Scientist: The surface our binder covers takes in the target's N-terminal loops, a helix just after them, and two helices near its C-terminus. The target is a CopY family transcriptional regulator from Candidatus Bathyarchaeota archaeon RBG_13_52_12, possibly just one domain.

Target sequence: MMKNIEYDMSQIGLRAVVKEWQEKVLRVVWETGEGINSRMVYEKVNKLLGSESISRASVINFLEDMREMGVLRGEERTGKGGHHWVYFPALDEAGFKRFVAEKLISSLLKSFPEETRKAIRST

Starting design, a 63-residue minibinder: SMTFLEAIRELKEAGREQERIRENAGNYSPEELRRLEREVSERIVELIKILIRFLIRMFRDDQ

This is the structural model for those sequences.
């Protein structure tokens, strides 16, 4: 199953599939539109969080997971201090939701084709 | 209520049981085999319905 996708039945919208800080990471990148590096994402997300903070490593790992899955696009930059990534939206919010649903349903169809079709027809 | 991770775990266990039934099909009468296959398949269907409800929740704020 996909990394960092954590479903939560007590929530709706994006919060049903990501934690609060992960949603804020995605929204920061989506709202920026132009490229943004991990340091800026980290700083912006932590300003938006209340009494809790999220480590830079967690933010970087999540950004990389989202880039590898095709949710974000990245461009490697070379500059002062070496290499770093600049992140861009590859999917918007609606695209992300479709991606999550497609990956889950495809996995279920591969593993349980008849049961998945039956479950889909009855819901 | 069952969480998503619990539903995934239960589904994996049901899948393994489905495989065991098929691998050991020769140990059952035809009637027993049909019953066992039906029971595990029905469990799998119910677990997948639970997972689909999680997906529906994700789209609920699309108003």
């Amino acid at each position: 199953m996909m990394k960092n996708i954590e479903y939560d039945m007590s929530q709706i919208g994006l919060r049903a599939v990501v934690k609060e800080w992960q949603e804020k990471v995605l929204r920061v990148v989506w709202e920026t539109g132009e490229g943004i590096n991990s340091r800026m994402v980290y700083e912006k997300v932590n300003k938006l969080l209340g009494s809790e903070s999220i480590s830079r490593a967690s933010v970087i790992n999540f950004l990389e997971d989202m880039r590898e899955m095709g949710v974000l696009r990245g461009e490697e930059r070379t500059g002062k201090g070496g290499h770093h990534w600049v992140y861009f939206p590859a999917l918007d919010e609606a695209g992300f939701k479709r991606f999550v649903a497609e990956k889950l349903i495809s996995s279920l169809l591969k593993s349980f084709p008849e049961e998945t079709r039956k479950a889909i027809r009855s819901t | 209520s069952m969480t998503f991770l619990e539903a995934i775990r239960e589904l994996k266990e049901a899948g393994r049981e489905q495989e065991r039934i098929r691998e050991n099909a020769g140990n059952y009468s035809p009637e027993e085999l049909r019953r066992l296959e039906r029971e595990v398949s029905e469990r799998i269907v119910e677990l997948i319905k639970i997972l689909i409800r999680f997906l529906i929740r994700m789209f609920r704020d699309d108003q």

Colleague: The binder has two helices, and the second makes most of the contacts. Every structure and outcome here is a computed prediction, untested by experiment.

Scientist: What happens with Arg53Lys and Phe59Leu, both in that second helix?

Colleague: The candidate scores level with the starting design, so neither is kept. Arg53 grazes target Met9, while lysine grazes target Thr123. Leu59 preserves the phenylalanine's contacts with target Lys97 and Ala101 and adds Arg98, suggesting that an aromatic ring is optional there.

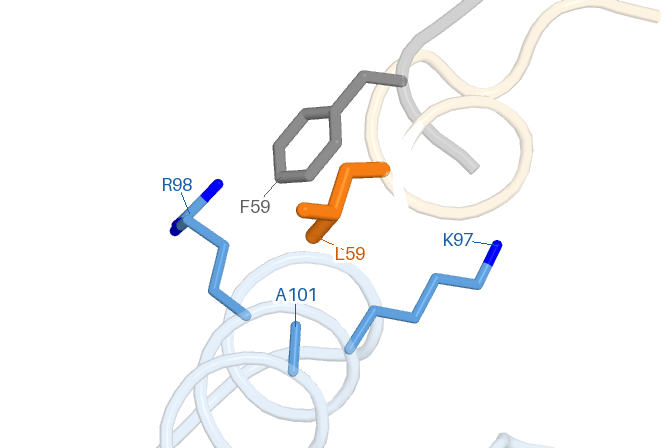
Phe59Leu beside target Lys97, Arg98 and Ala101, with the old binder overlaid on the new pose; close-ups show old side chains in gray, new ones in orange and target residues in blue. Only one of the repeated predictions is pictured each time, with dashes for its possible hydrogen bonds; the text follows the consensus of the predictions, so the two can differ.

Scientist: And Ile50Val, in the same helix?

Colleague: Predicted affinity is essentially unchanged. Ile50 has no consistent target contact, and the smaller valine touches target Met9, but that brings no evident benefit. Isoleucine stays.

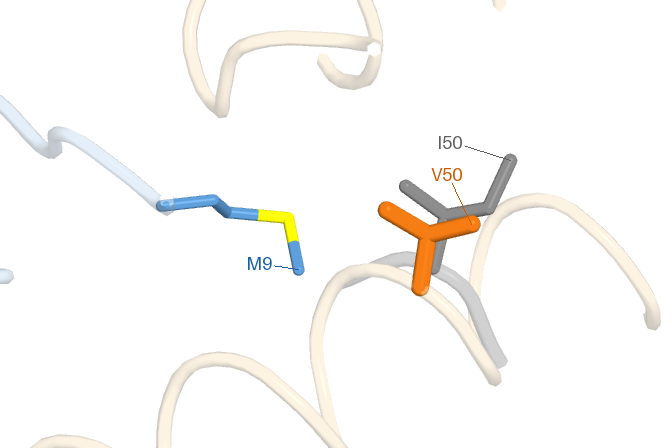
Ile50Val with target Met9.

Scientist: How about Phe4Gln in the first helix, with Ile44Val in the second?

Colleague: The pair is predicted to be harmless, but no improvement, and is left out. Phe4 rests against target Tyr7, whereas the polar glutamine meets Met9. Val44 is one carbon shorter than isoleucine yet still reaches target Phe112 and Glu115, which may explain why trimming it is tolerated.

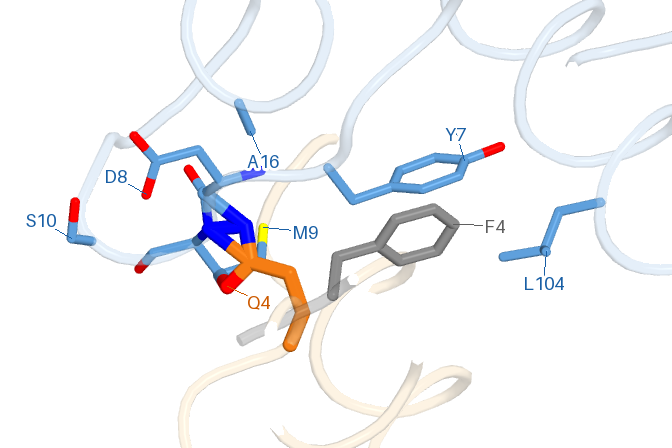
Phe4Gln among target residues including Tyr7, Met9 and Leu104.

Scientist: What does Ile8Ala do?

Colleague: It scores about the same as the starting design, which we keep. Neither side chain at this first-helix position touches the target consistently, so the interface probably has little to lose.

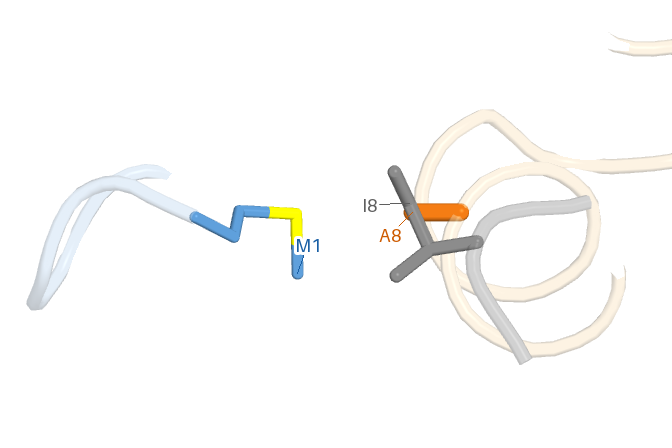
Ile8Ala with target Met1.

Scientist: What about Lys49Arg with Leu55Met, in the second helix?

Colleague: Predicted affinity hardly moves, and neither carries forward. Lys49 contacts target Ala119 and Thr123 and hydrogen-bonds to Ser122; arginine retains only Ala119. Leu55 sits among target Tyr7, Ala101, Leu104 and Ile105. Methionine loses Tyr7 but keeps the rest, as suits a flexible, nonpolar side chain in a hydrophobic patch.

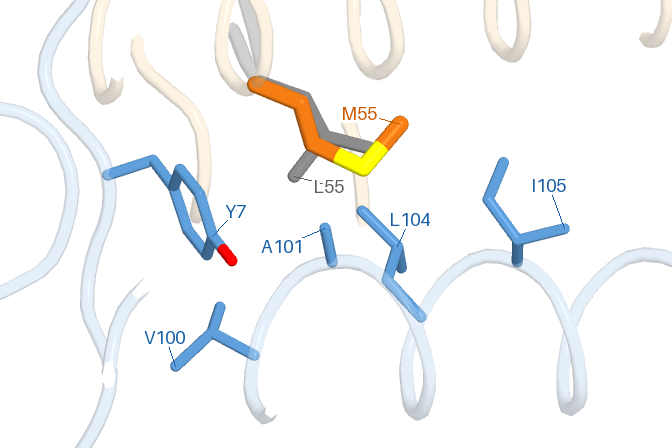
Leu55Met with target Tyr7, Val100, Ala101, Leu104 and Ile105.

Scientist: And Leu55Tyr together with Arg57Met, near that helix's end?

Colleague: That candidate scores below the starting design and is dropped. The binder shifts, and Tyr55 keeps only target Ala101. Arg57 hydrogen-bonds to the backbone of target Met9 and Gln11; methionine merely leans against them, though the backbone-to-backbone bond with target Gly13 survives. The bulky ring may fit poorly, or the lost bonds may matter; this pair cannot tell us which.

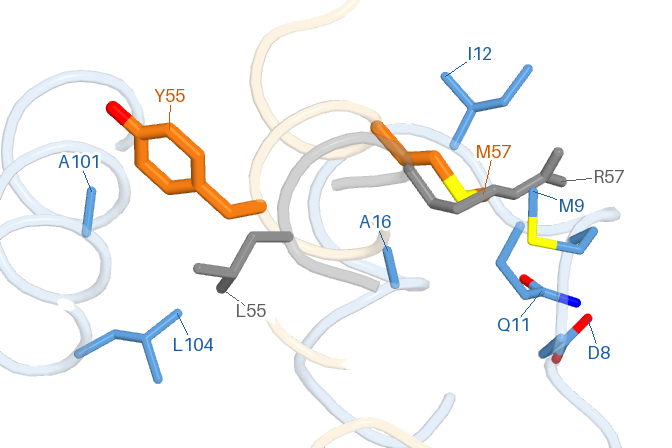
Leu55Tyr and Arg57Met near target Met9, Gln11, Ala101 and Leu104.

Scientist: What about the adjacent change, Met58Tyr?

Colleague: It is predicted to be harmless, with no gain, so it isn't adopted. Met58 nestles against target Val17, Lys97 and Val100. The pose moves, and tyrosine instead contacts target Met9 and Gly13, hydrogen-bonding to the Gly13 backbone. The new contacts may offset those lost.

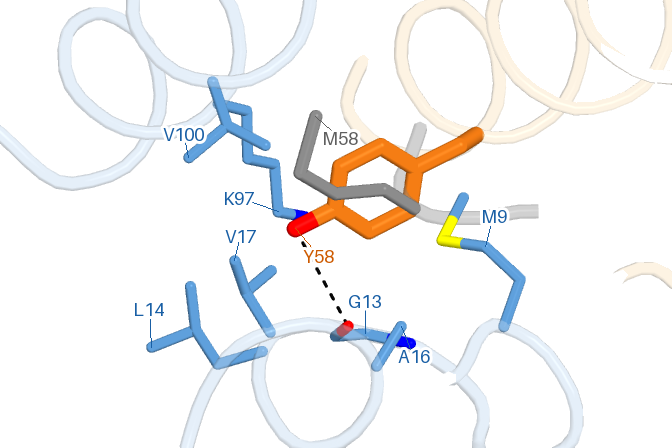
Met58Tyr with target residues including Met9, Gly13, Val17, Lys97 and Val100.

Scientist: How does Phe4Trp with Leu55Val fare?

Colleague: It ties with the starting design, which stays. Trp4 keeps target Tyr7, adds a backbone-to-backbone hydrogen bond with it, and reaches Leu104. The short Val55 touches only target Ala101. The larger ring could be compensating for the smaller side chain, but that is an inference.

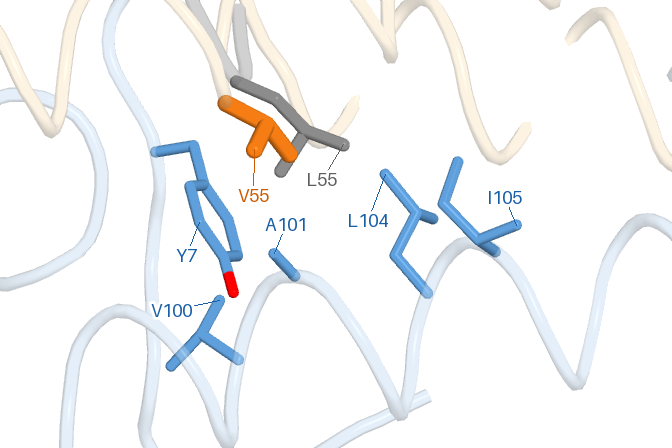
Leu55Val with target Tyr7, Val100, Ala101, Leu104 and Ile105.

Scientist: And Arg57Lys alone?

Colleague: Predicted affinity is similar, and arginine remains. Lysine keeps the positive charge and the hydrogen bond to target Met9's backbone, but loses the bonds to Gln11 and Gly13. Apparently the full set isn't required.

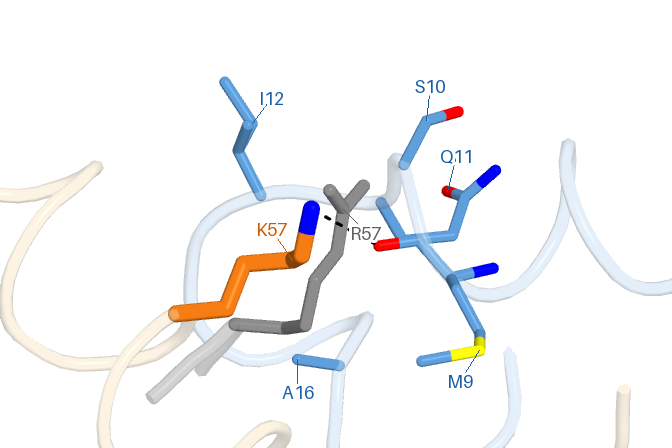
Arg57Lys beside target Met9, Ser10, Gln11, Ile12 and Ala16.

Scientist: What comes of Glu31Ala and Arg53His, both in the second helix?

Colleague: Predicted affinity is higher, making this the best design so far, and both changes carry forward. Position 31 has no consistent target contact before or after. His53 settles against target Met9, which arginine only brushed. Binder Ser1, Phe4 and Met58 also gain contacts with target Asp8, Val17 and Gly13, respectively. A compact ring may suit the methionine, and alanine generally favors helices, but neither change can take the credit alone.

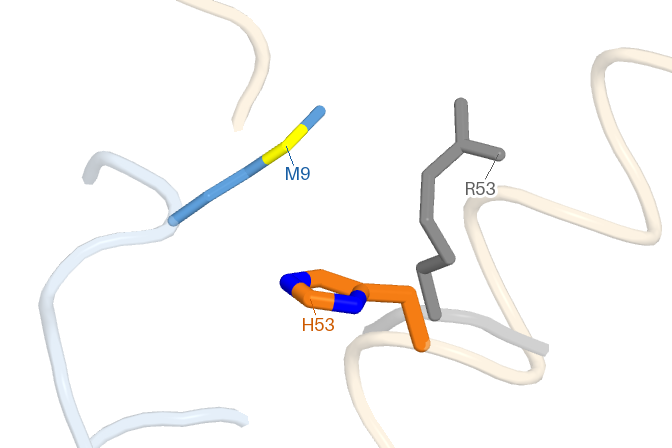
Arg53His with target Met9.

Scientist: Building on that, what about Ile48Asp with Met58Tyr?

Colleague: The candidate scores far below the best design so far and is discarded. No reliable binding arrangement emerges, so its contacts are unknown. Ile48, midway along the second helix, had been surrounded by target Leu108, Phe112, Glu115, Thr116 and Ala119. Since Met58Tyr was tolerated in the starting design, the likelier cause is aspartate, which would put a negative charge in a largely nonpolar site beside a glutamate.

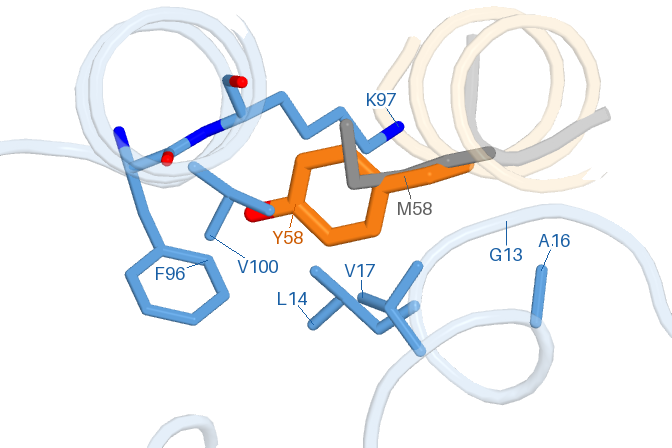
Met58Tyr overlaid on the earlier design's pose, near target Gly13, Val17, Lys97 and Val100.

Scientist: And Lys49Leu with Met58Glu?

Colleague: Together they are predicted to be harmful, and neither is kept. Leu49 still touches target Ala119 but cannot hydrogen-bond to Ser122. Glu58 only skims target Ile12, Gly13 and Lys97, giving up methionine's contacts with Val17 and Val100. The binder shifts, and its His53 leaves target Met9. Arg49 also lacked the Ser122 bond without a penalty, so I suspect the charge beside those valines, though the changes aren't separated.

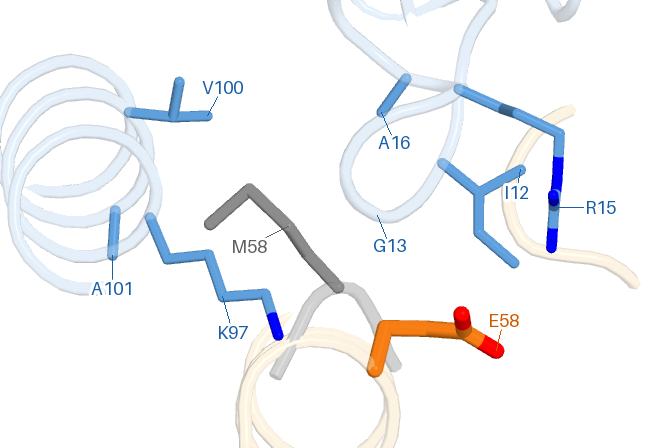
Met58Glu with target residues including Ile12, Gly13, Lys97 and Val100.

Scientist: What does Arg43Tyr do, in the second helix?

Colleague: It is predicted to be helpful, and the candidate becomes the best design so far. Arg43 had no lasting target contact, whereas tyrosine lies against target Met2 and Ile5. Binder Glu10 also gains a salt bridge to target Lys3. The ring plausibly gives the target's N-terminal loop a nonpolar surface to settle on, extending the interface.

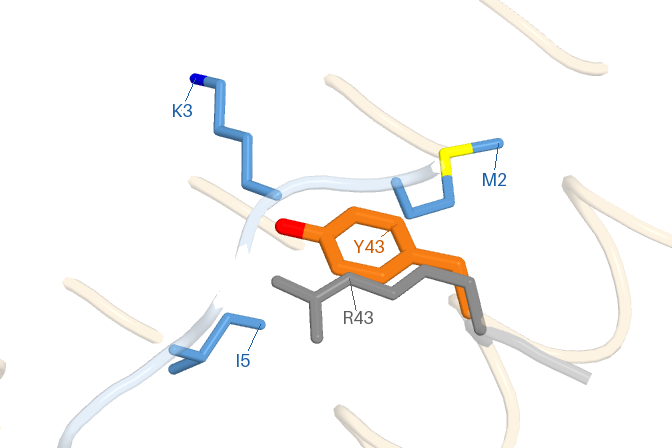
Arg43Tyr with target Met2, Lys3 and Ile5.

Scientist: With Tyr43 in place, how about Ile52Leu and Arg57Ala?

Colleague: They score on a par with the best design so far and aren't retained. In the second helix, Leu52 covers the same target residues as isoleucine: Ala119, Ile120 and Thr123. Ala57 keeps only the backbone bond to target Gly13. Losing arginine's bonds to Met9 and Gln11 seems tolerable, so that loss alone probably doesn't explain the drop with Leu55Tyr and Arg57Met.

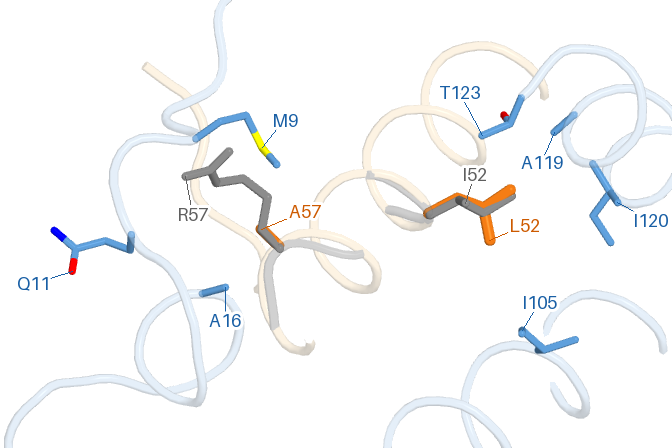
Arg57Ala and Ile52Leu with target residues including Met9, Gln11, Ala119, Ile120 and Thr123.

Scientist: And Val45Thr, also in the second helix?

Colleague: It is predicted to be harmless, without an advantage, so valine stays. Threonine keeps contact with target Lys118 and Ala119 but loses Glu115, and binder Leu51 parts from target Leu104. Threonine has much the same shape as valine, and these partly polar surroundings may accommodate its hydroxyl.

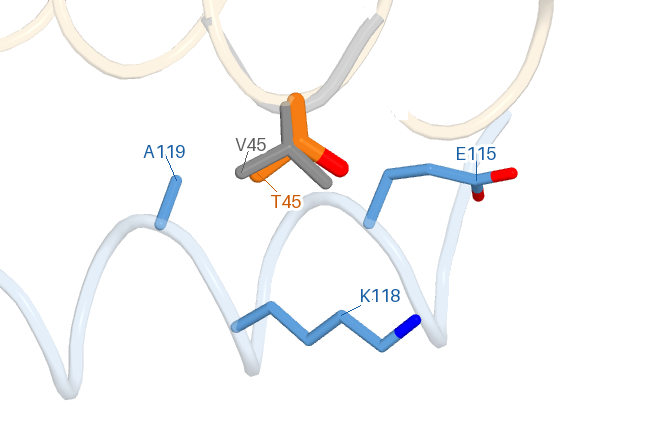
Val45Thr with target Glu115, Lys118 and Ala119.

Scientist: What about Ser1Tyr, at the binder's N-terminus, with Ile48Leu?

Colleague: Predicted affinity is much lower, and both are rejected. Tyr1 adds target Glu6 to serine's contacts with Tyr7 and Asp8. Leu48 keeps target Leu108, Glu115 and Thr116 but loses Ala119. The salt bridge to target Lys3 disappears, as do the contacts of binder Leu51 with target Leu104 and binder Phe54 with target Met9. Leucine's different branching may fit poorly, or tyrosine may disturb the target's loop. The contacts don't settle which.

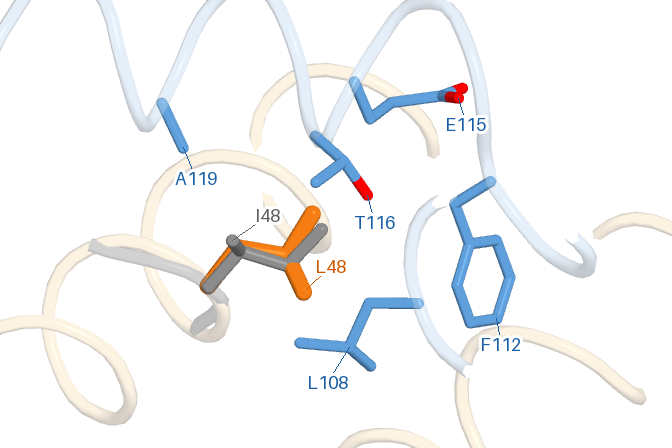
Ile48Leu with target Leu108, Phe112, Glu115, Thr116 and Ala119.

Scientist: Which design comes out best overall?

Colleague: The one carrying Glu31Ala, Arg43Tyr and Arg53His. It scores far above the starting design, and its interface is predicted with confidence.

Final sequence: SMTFLEAIRELKEAGREQERIRENAGNYSPAELRRLEREVSEYIVELIKILIHFLIRMFRDDQ

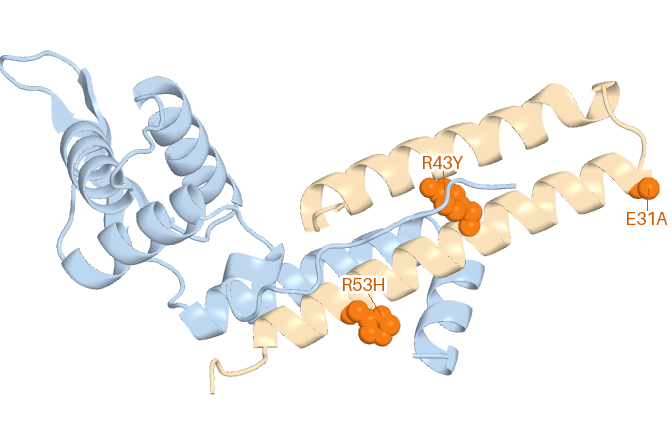
The final complex, with the target in pale blue, the binder in pale orange and side chains that differ from the start as orange spheres.

Scientist: So what does this target want from a binder?

Colleague: The predictions favor a nonpolar helical face against the target's C-terminal helices, built from binder Ile44, Val45, Ile48, Leu51, Ile52, Leu55, Met58 and Phe59. Binder Gln18 and Ser41 add hydrogen bonds to target Glu115. Along the target's N-terminal loops, they favor rings: binder Phe54 against target Tyr7 and Met9, Tyr43 against Met2 and Ile5, and possibly His53 against Met9. Tyr43 is the only gain traced to a single change.

There appears to be room for similar side chains at binder positions 44, 45, 50, 52 and 59, and for a smaller one at 57. The predictions argue for keeping isoleucine at 48, a medium-sized nonpolar residue at 55 and an uncharged one at 58. Acidic residues at 48 or 58, tyrosine at 55, and Tyr1 combined with Leu48 look best avoided, although each of those warnings comes from a paired change.